Student: A proline on one of the target's loops sits amid several binder side chains. The target is an annelid IRF tryptophan pentad repeat domain-containing protein, possibly just one domain of it, and the binder is a nanobody, numbered sequentially rather than by an antibody scheme.

Target: MLLRPWLELHLETGDVPGLEWVDRSRSMFRILWKHRSKGNWTSLHGAVFVEWAKNTGRYSDNMDSRPNYAHLKTRLRCAINKAPDIEEVESLTNMRAYEPFKVYKFLPKPG

Starting nanobody: DVQLVESGGGLVQPGGSLRLSCAASESIAGIPYLAWYRQGPGEQRELVAVISSAGTPKYADSVKGRFTISRDNAKNMVYLLMSNLRPEDTAVYYCNRFSGDPWGQGTQVTVSS

A model of the two together, with the target as the first chain:
């Protein structure tokens, strides 16, 4: 599934911890973005990166080792950066929050 | 801004059970994730369990199989059923949106023989 449809599906179903709408008009969403080195980090903080990796075939529960969460986070970040219809809302992003997060908005699709 | 108030803490022996409650000031039906956190002496608050609006729970490894998170949208309540309690579960427990701010006063759980 492509990135924007994947995001919209999971924002609607509410089944990926750390991925949620932040506005009533459902135009902006946030993704938890906690650094793995934080003392209170848990695998729940990496759920969105793992689920994206599963969607793209880069991870499965059958793998012999723990996920490389930093790598999977980078993969999602790069996918978002390449998406012409998704933009970070830096004024609402809060990396100093107790649960750090980035806020994004959907733009009208090109075309 | 929803207010969340924790209750149900207490003193319990190892192996015991306890049910924590979290009362919301307004409807929780539209809140996509509700969570329980805990903070032991001298520690940072840690995520214990999260429950989605679809009712799907997820747990930290340290409590998996022993704790059950649930939500009752009709009563605006979130619960944490804790079973087979251990001394290391001693903490102040907090209910929160999966945002971490603002925090309530929490409810103290003490597991001691």

What surrounds that proline?

Tutor: Target Pro17 meets binder Tyr33, Val50, Lys58 and Phe98. Nearby lie target strand residues Glu20, Arg30 and Leu32, while the nanobody's framework reaches target Leu44, Tyr98 and Glu99. All structures and outcomes here are computed, so real binding may differ.

Student: Call the best design so far the parent. Binder Ser52 in CDR2 grazes target Gly14, and Phe98 in CDR3 contacts target Pro17, Gly18 and Leu32, with a backbone hydrogen bond to Arg30. If I introduce Ser52Asp/Phe98Tyr, does predicted binding go down?

Tutor: Yes, it drops sharply, and no reliable complex emerges. A new charge near target Asp15 or a hydroxyl in a nonpolar spot could be responsible.

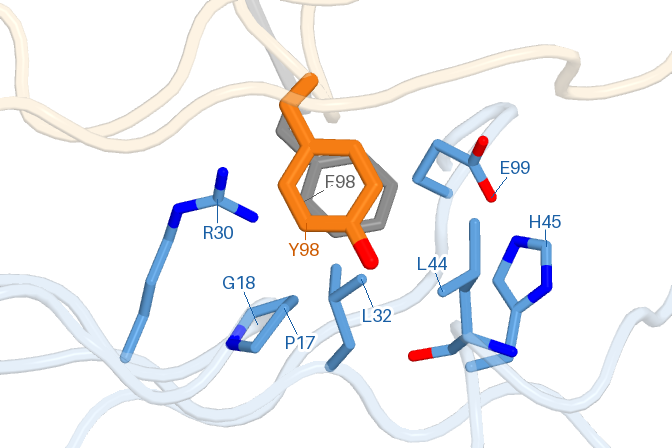
Phe98Tyr overlaid on the parent's pose near target Pro17, Gly18 and Leu32, with the old side chain gray, the new one orange and target residues blue. Only one of the repeated predictions is pictured each time, with dashes for its possible hydrogen bonds; the text goes by what most predictions agree on, which may be fewer bonds.

Student: Take that same binder Phe98, beside target Pro17 and Leu32. Claim: the Phe98Leu variant is a better predicted binder than the parent. Agree or disagree?

Tutor: Disagree; it's about equal. Leucine keeps target Pro17 and Leu32 but loses Gly18 and the Arg30 bond, while binder Val50 gains target Leu44. A ring seems optional here. The parent stays.

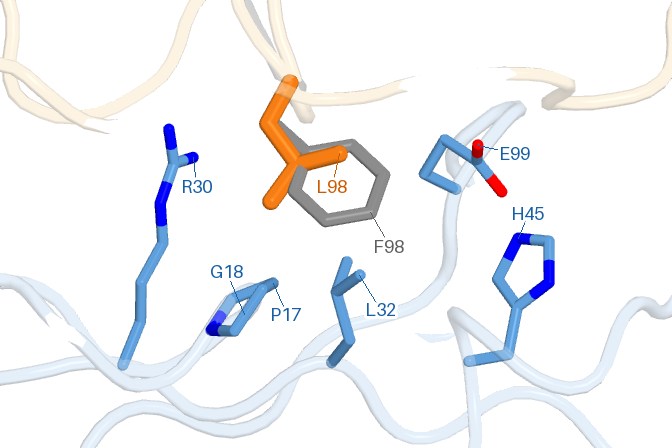
Phe98Leu with target Pro17, Gly18, Arg30 and Leu32.

Student: Binder Tyr33 in CDR1 hydrogen-bonds to the backbone of target Gly14 and Val16 and rests against Pro17 and Glu20. Binder Ser99 in CDR3 only brushes target Arg30 and Glu99. State how Tyr33Phe/Ser99Asp alters the predicted interaction.

Tutor: It is diminished, and the binder's placement becomes uncertain. Phenylalanine lacks the hydrogen-bonding hydroxyl, and aspartate brings negative charge near target Glu99. Either might hurt.

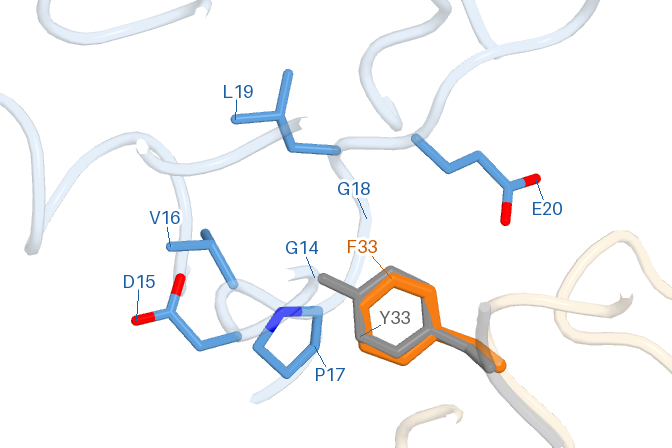
Tyr33Phe beside target Gly14, Val16, Pro17 and Glu20.

Student: Binder Ser99 hardly reaches target Arg30 and Glu99. Would swapping the parent for the Ser99Phe variant improve our hit?

Tutor: Yes, a predicted improvement, and it becomes the parent. The ring contacts target Gly18, Glu20, Arg30, Leu32, Glu99 and Phe101, and binder Tyr37 gains target Tyr98. Covering surface that serine left open probably outweighs two costs: binder Phe98 loses its backbone bond, and binder Arg97 now sits near the like-charged target Arg30.

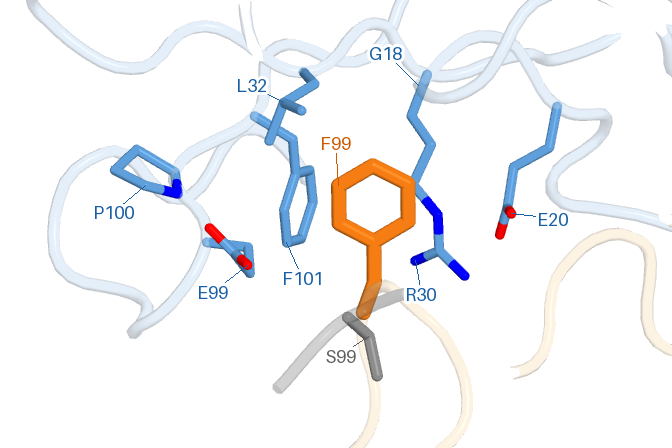
Ser99Phe among target Glu20, Arg30, Leu32, Glu99 and Phe101.

Student: In this parent, binder Ser52 hydrogen-bonds to the backbone of target Gly14, and Lys58, also in CDR2, leans on target Pro17. Is Ser52Ala/Lys58Ala likely to strengthen binding?

Tutor: No, it is predicted to weaken it greatly, leaving no dependable pose. Alanine offers neither serine's hydroxyl nor lysine's reach, so CDR2 may lose its hold on the loop. We can't separate the two losses.

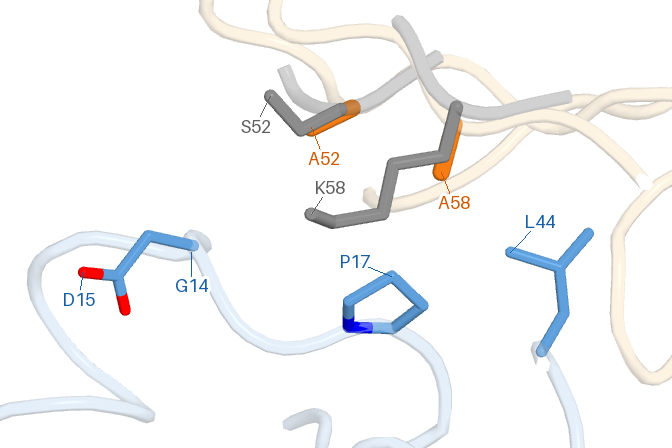
Ser52Ala/Lys58Ala near target Gly14, Asp15, Pro17 and Leu44.

Student: Binder Phe99 lies among target Arg30, Leu32, Phe101 and their neighbours. Should Phe99Gln be considered a downgrade?

Tutor: Yes, a large predicted downgrade, with no convincing complex. A flexible amide is probably a poor substitute for a flat nonpolar face. Serine did allow a pose, though, so lost contact alone may not explain it.

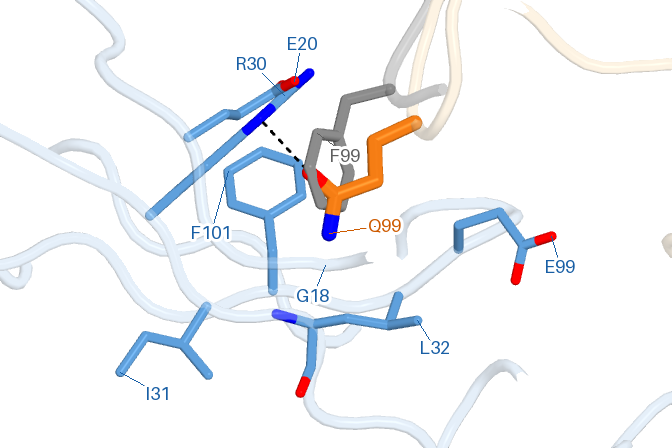
Phe99Gln with target Glu20, Arg30, Leu32 and Phe101.

Student: Binder Phe98 now touches target Gly18 and Leu32, next to Phe99 in its patch around target Phe101. If I introduce Phe98Trp/Phe99Tyr, does predicted binding go down?

Tutor: Yes, steeply, and the docking can't be trusted. Both side chains grow and gain a polar group, which this surface may not accommodate, but neither can be blamed individually.

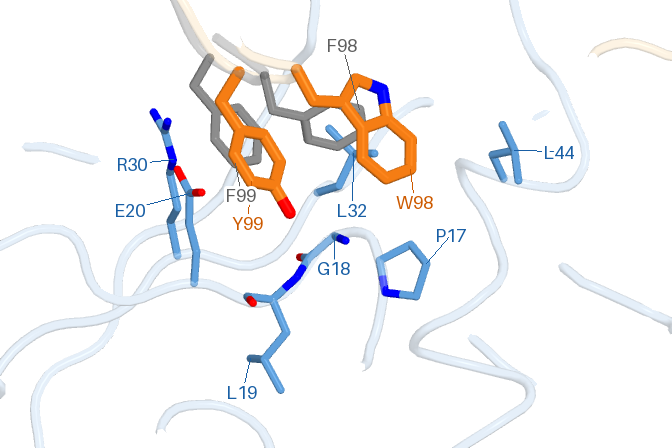
Phe98Trp/Phe99Tyr near target Pro17, Gly18, Arg30 and Leu32.

Student: Binder Tyr33 still bonds to the backbone of target Gly14 and Val16, close to Glu20. Claim: Tyr33Arg gives a better predicted binder. Agree or disagree?

Tutor: Disagree; it is expected to bind far worse, with no settled orientation. A nearby glutamate doesn't guarantee a salt bridge. The long, charged side chain may fit this stretch of backbone poorly.

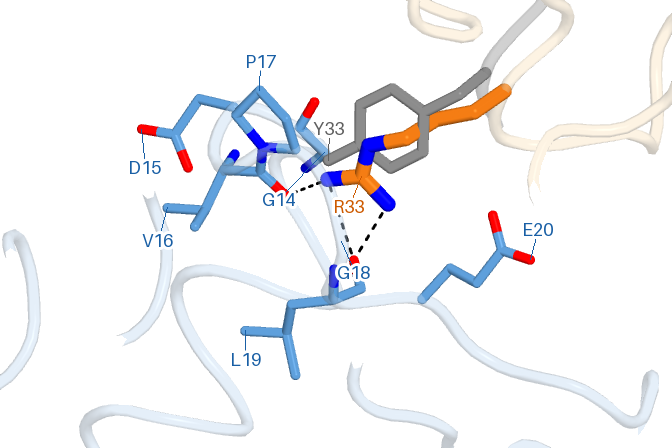
Tyr33Arg beside target Gly14, Val16, Pro17 and Glu20.

Student: Binder Tyr59 in CDR2 just skims target Leu44. State how Tyr59Phe alters the predicted interaction.

Tutor: It leaves it essentially unaltered. Phenylalanine makes only glancing contact with target Ser43 and Leu44, suggesting that the hydroxyl contributes little at this edge. We keep the parent.

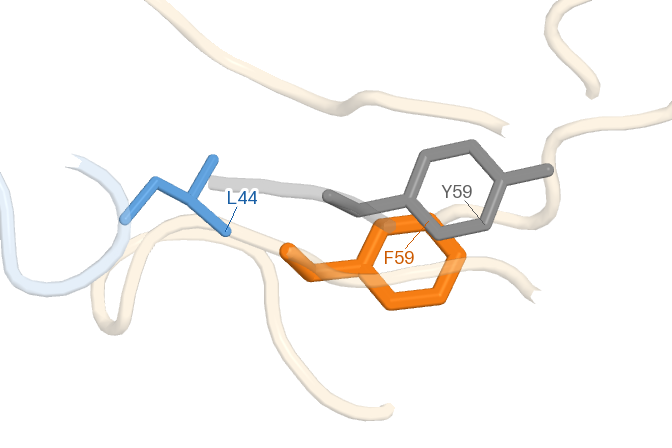
Tyr59Phe next to target Leu44.

Student: Binder Phe98 sits against target Gly18 and Leu32. Would swapping the parent for Phe98Tyr alone improve our hit?

Tutor: No, a major predicted setback, and no credible pose remains. Only a hydroxyl is added, so it probably crowds the site or is buried without a partner. This change may also suffice to explain the Ser52Asp/Phe98Tyr result.

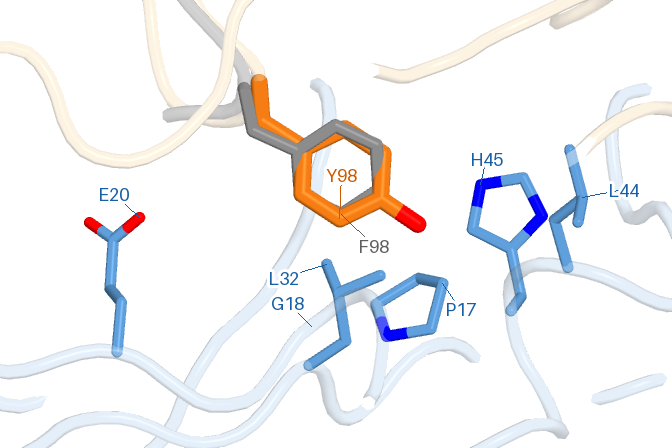
Phe98Tyr near target Pro17, Gly18, Leu32 and His45.

Student: Binder Tyr33 and Phe99 both touch target Glu20, and Phe99 also meets target Arg30 and Glu99. Is Tyr33Arg/Phe99Lys likely to strengthen binding?

Tutor: No, the prediction is much weaker binding, without a well-defined complex. Tyr33Arg does that by itself, so we learn little about lysine, except that the extra positive charge brings no rescue.

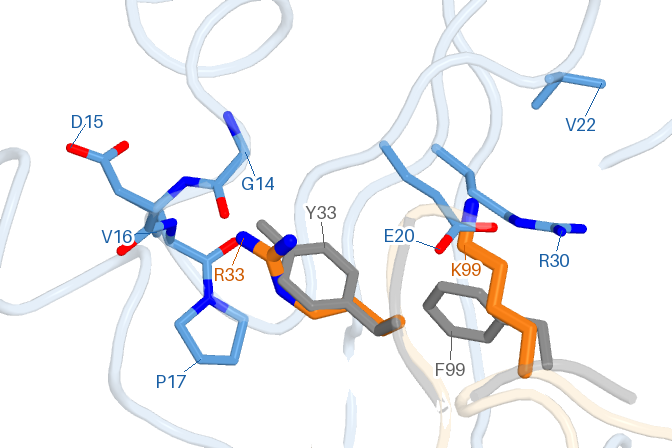
Tyr33Arg/Phe99Lys overlaid on the parent's pose, with target Val16, Pro17, Glu20 and Arg30.

Student: Binder Pro32 in CDR1 rests on target Glu20, and Tyr33 follows the target loop from Gly14 to Pro17. Should Pro32His/Tyr33Ile be considered a downgrade?

Tutor: Yes, a severe one in the prediction, which finds no firm placement. Isoleucine's side chain cannot hydrogen-bond to the loop, and losing proline may loosen CDR1. Both are plausible contributors.

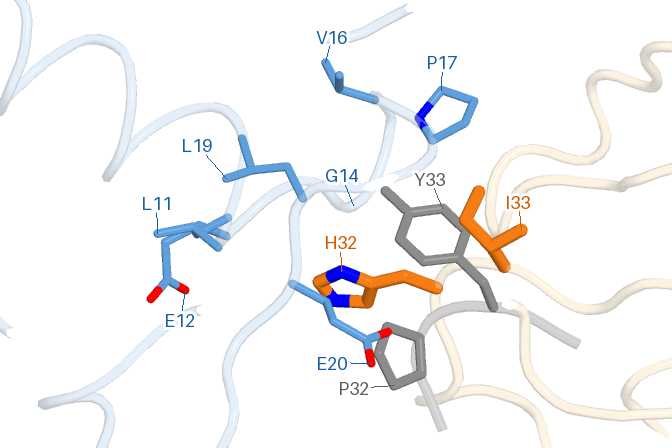
Pro32His/Tyr33Ile near target Gly14, Val16, Pro17 and Glu20.

Student: Binder Lys58 touches target Pro17, and Phe99 spans the patch from target Glu20 to Phe101. If I introduce Lys58Met/Phe99Ile, does predicted binding go down?

Tutor: Yes, it drops. Methionine contacts target Pro17 and Leu44, while binder Val50 loses Pro17. Isoleucine keeps target Arg30, Leu32 and Phe101 and makes a backbone hydrogen bond to Arg30, but misses Gly18, Glu20 and Glu99. That smaller footprint is a likely cause, though methionine may contribute.

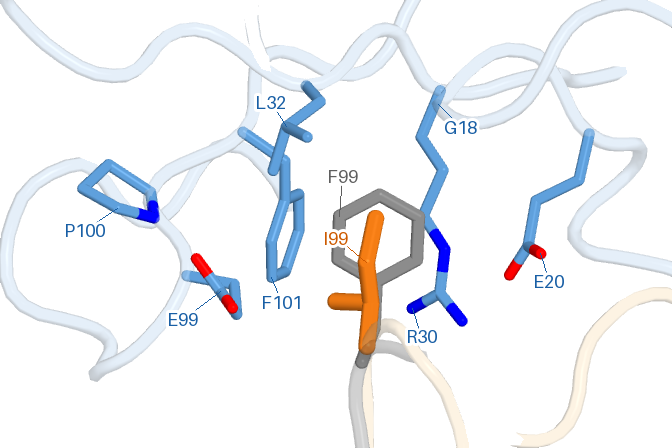
Phe99Ile with target Glu20, Arg30, Leu32 and Phe101.

Student: Binder Tyr59 grazes target Leu44, and Phe98 contacts target Gly18 and Leu32. Claim: Tyr59Ile/Phe98Leu gives a better predicted binder. Agree or disagree?

Tutor: Agree, it is expected to bind better and becomes the parent. Yet Ile59 only skims target Leu44, Leu98 merely brushes target Pro17, Gly18 and Glu99, and binder Tyr37 loses target Tyr98. The contacts don't explain the gain. Phe98Leu was neutral before Phe99 arrived, but that doesn't tell us which change helps now.

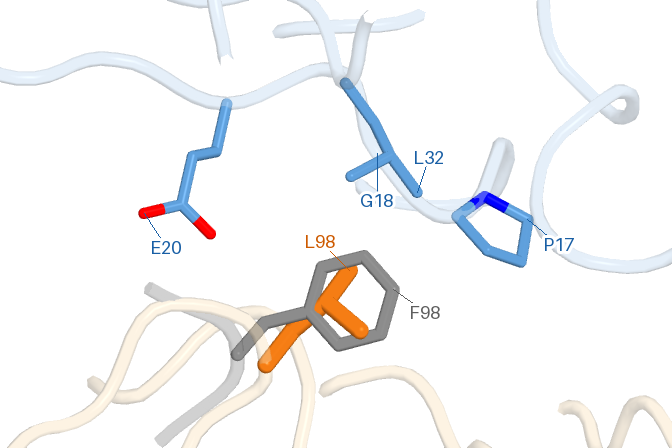
Phe98Leu near target Pro17, Gly18, Glu20 and Leu32.

Student: Binder Tyr33 now contacts target Gly14, Val16 and Pro17 and bonds to the backbone of Val16 and Leu19. Binder Lys58 touches target Pro17 and Leu44. State how Tyr33Gln/Lys58Asn alters the predicted interaction.

Tutor: It is enhanced, and both changes carry forward. Gln33 hydrogen-bonds to target Glu20 and the backbone of Gly18 and Leu19, and both new residues touch Pro17. Binder Gln44 gains a hydrogen bond to target Asn40, binder Leu47 a backbone bond to target Thr42, and binder Thr56 a contact with target Asp15. An amide that both donates and accepts hydrogen bonds plausibly suits this loop, but the credit belongs to the pair.

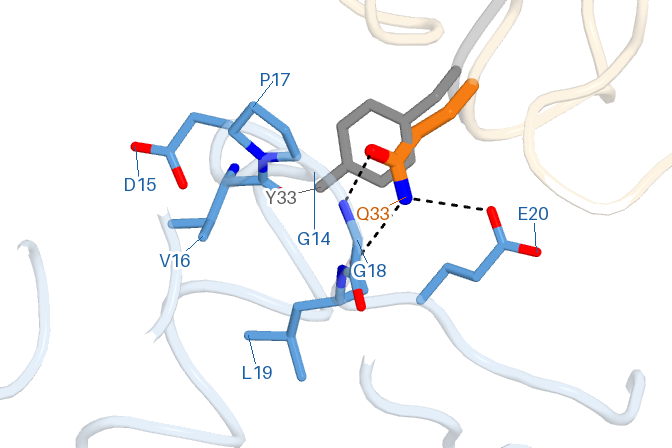
Tyr33Gln beside target Pro17, Gly18, Leu19 and Glu20.

Student: Binder Ala54 in CDR2 lightly touches target Thr13, and Phe99 still covers its patch around target Arg30 and Leu32. Would swapping the parent for Ala54Thr/Phe99Ile improve our hit?

Tutor: No, a predicted setback. Thr54 bonds to the backbone of target Thr13, but Ile99 reaches only target Arg30, Leu32 and Phe101. Binder Gln33 trades its Glu20 bond for the backbone of target Gly14 and Val16, the bonds to target Asn40 and Thr42 disappear, and binder Arg97 nears target Arg30. These costs apparently outweigh the added bonds.

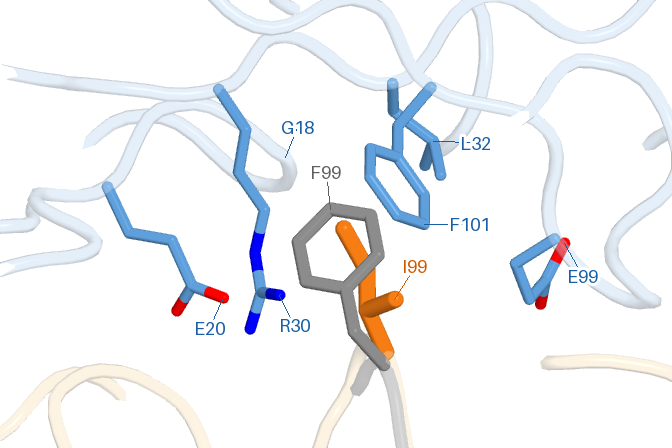
Phe99Ile among target Gly18, Arg30, Leu32 and Phe101.

Student: Binder Gln33 bonds to target Gly18, Leu19 and Glu20, and Phe99 lies against target Arg30, Leu32 and Phe101. Is Gln33Tyr/Phe99Leu likely to strengthen binding?

Tutor: No, it is expected to weaken it greatly, and the pose becomes unreliable. Tyrosine served in earlier parents, which casts suspicion on leucine, but tyrosine may also suit this newer background less well.

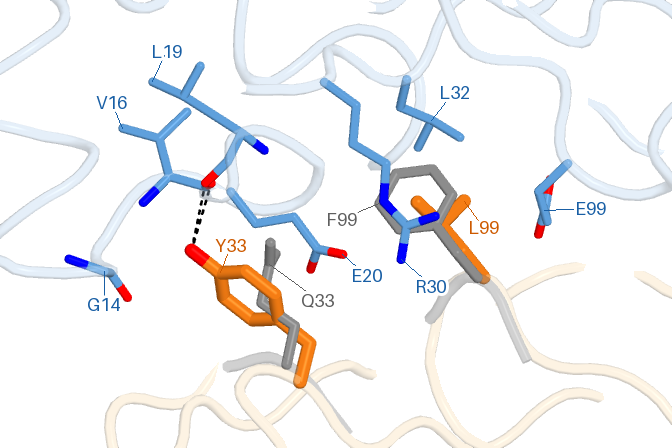
Gln33Tyr/Phe99Leu near target Leu19, Glu20, Arg30 and Leu32.

Student: Binder Pro32 and Phe99 both touch target Glu20, with the ring extending to target Glu99 and Phe101. Should Pro32Asn/Phe99Ile be considered a downgrade?

Tutor: Yes, a predicted downgrade. Asn32 makes only faint contacts, including target Glu20 and Trp21, and Ile99 again reaches just target Arg30, Leu32 and Phe101. Binder Leu98 gains target Leu32, but Gln33 again swaps Glu20 for the Gly14 and Val16 backbone, and the bond to target Asn40 goes. Every Phe99Ile variant falls behind, which implicates isoleucine, although it never appears alone.

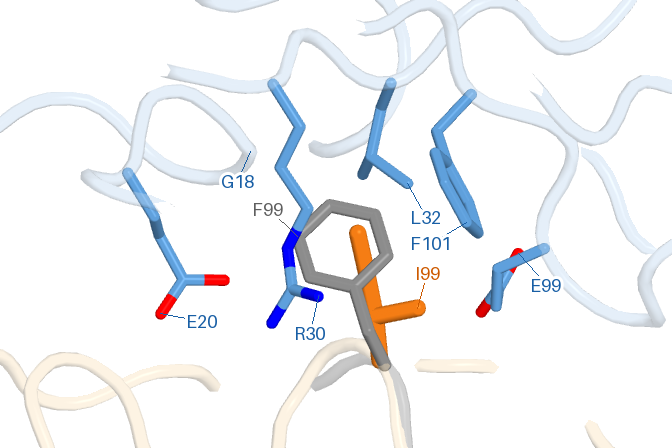
Phe99Ile with target Glu20, Arg30, Leu32, Glu99 and Phe101.

Student: Which design comes out best overall?

Tutor: The one carrying Tyr33Gln/Lys58Asn/Tyr59Ile/Phe98Leu/Ser99Phe. It is predicted to bind far better than the start, with a confidently modelled interface.

Its sequence: DVQLVESGGGLVQPGGSLRLSCAASESIAGIPQLAWYRQGPGEQRELVAVISSAGTPNIADSVKGRFTISRDNAKNMVYLLMSNLRPEDTAVYYCNRLFGDPWGQGTQVTVSS

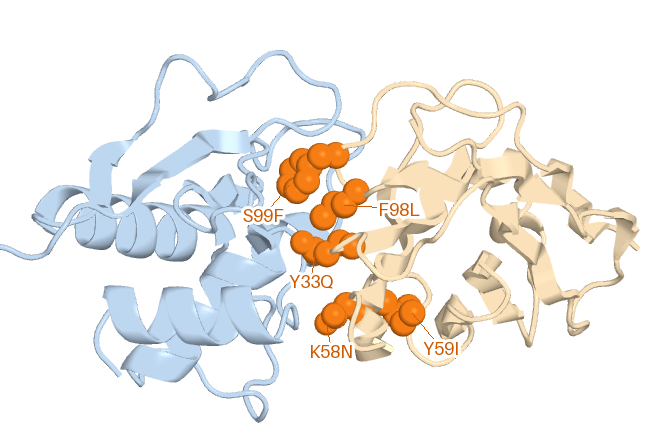
The whole final complex, target pale blue and binder pale orange, with side chains that differ from the start as orange spheres.

Student: What does this target want from a binder?

Tutor: Most clearly, the predictions favor phenylalanine at binder position 99, covering target Gly18, Glu20, Arg30, Leu32, Glu99 and Phe101. At binder 33 they favor an uncharged hydrogen-bonding side chain against the Pro17 loop: tyrosine serves, and glutamine paired with Asn58 does better. Binder 98 suits a moderately sized nonpolar residue, leucine or phenylalanine, while peripheral 59 tolerates several side chains.

The framework supports these loops, with binder Tyr37 bonding to target Glu99, Gln44 to target Asn40, and Arg45 and Trp103 meeting target Tyr98. Binder Leu47, Ala60 and Asp61 line the target stretch from Thr42 to His45.

The predictions argue against Arg33, Tyr98 and Gln99 in the binder, each damaging alone. With less certainty, since the changes come in pairs, they also disfavor aliphatic residues at 99, purely nonpolar ones at 33, and trimming both 52 and 58 to alanine.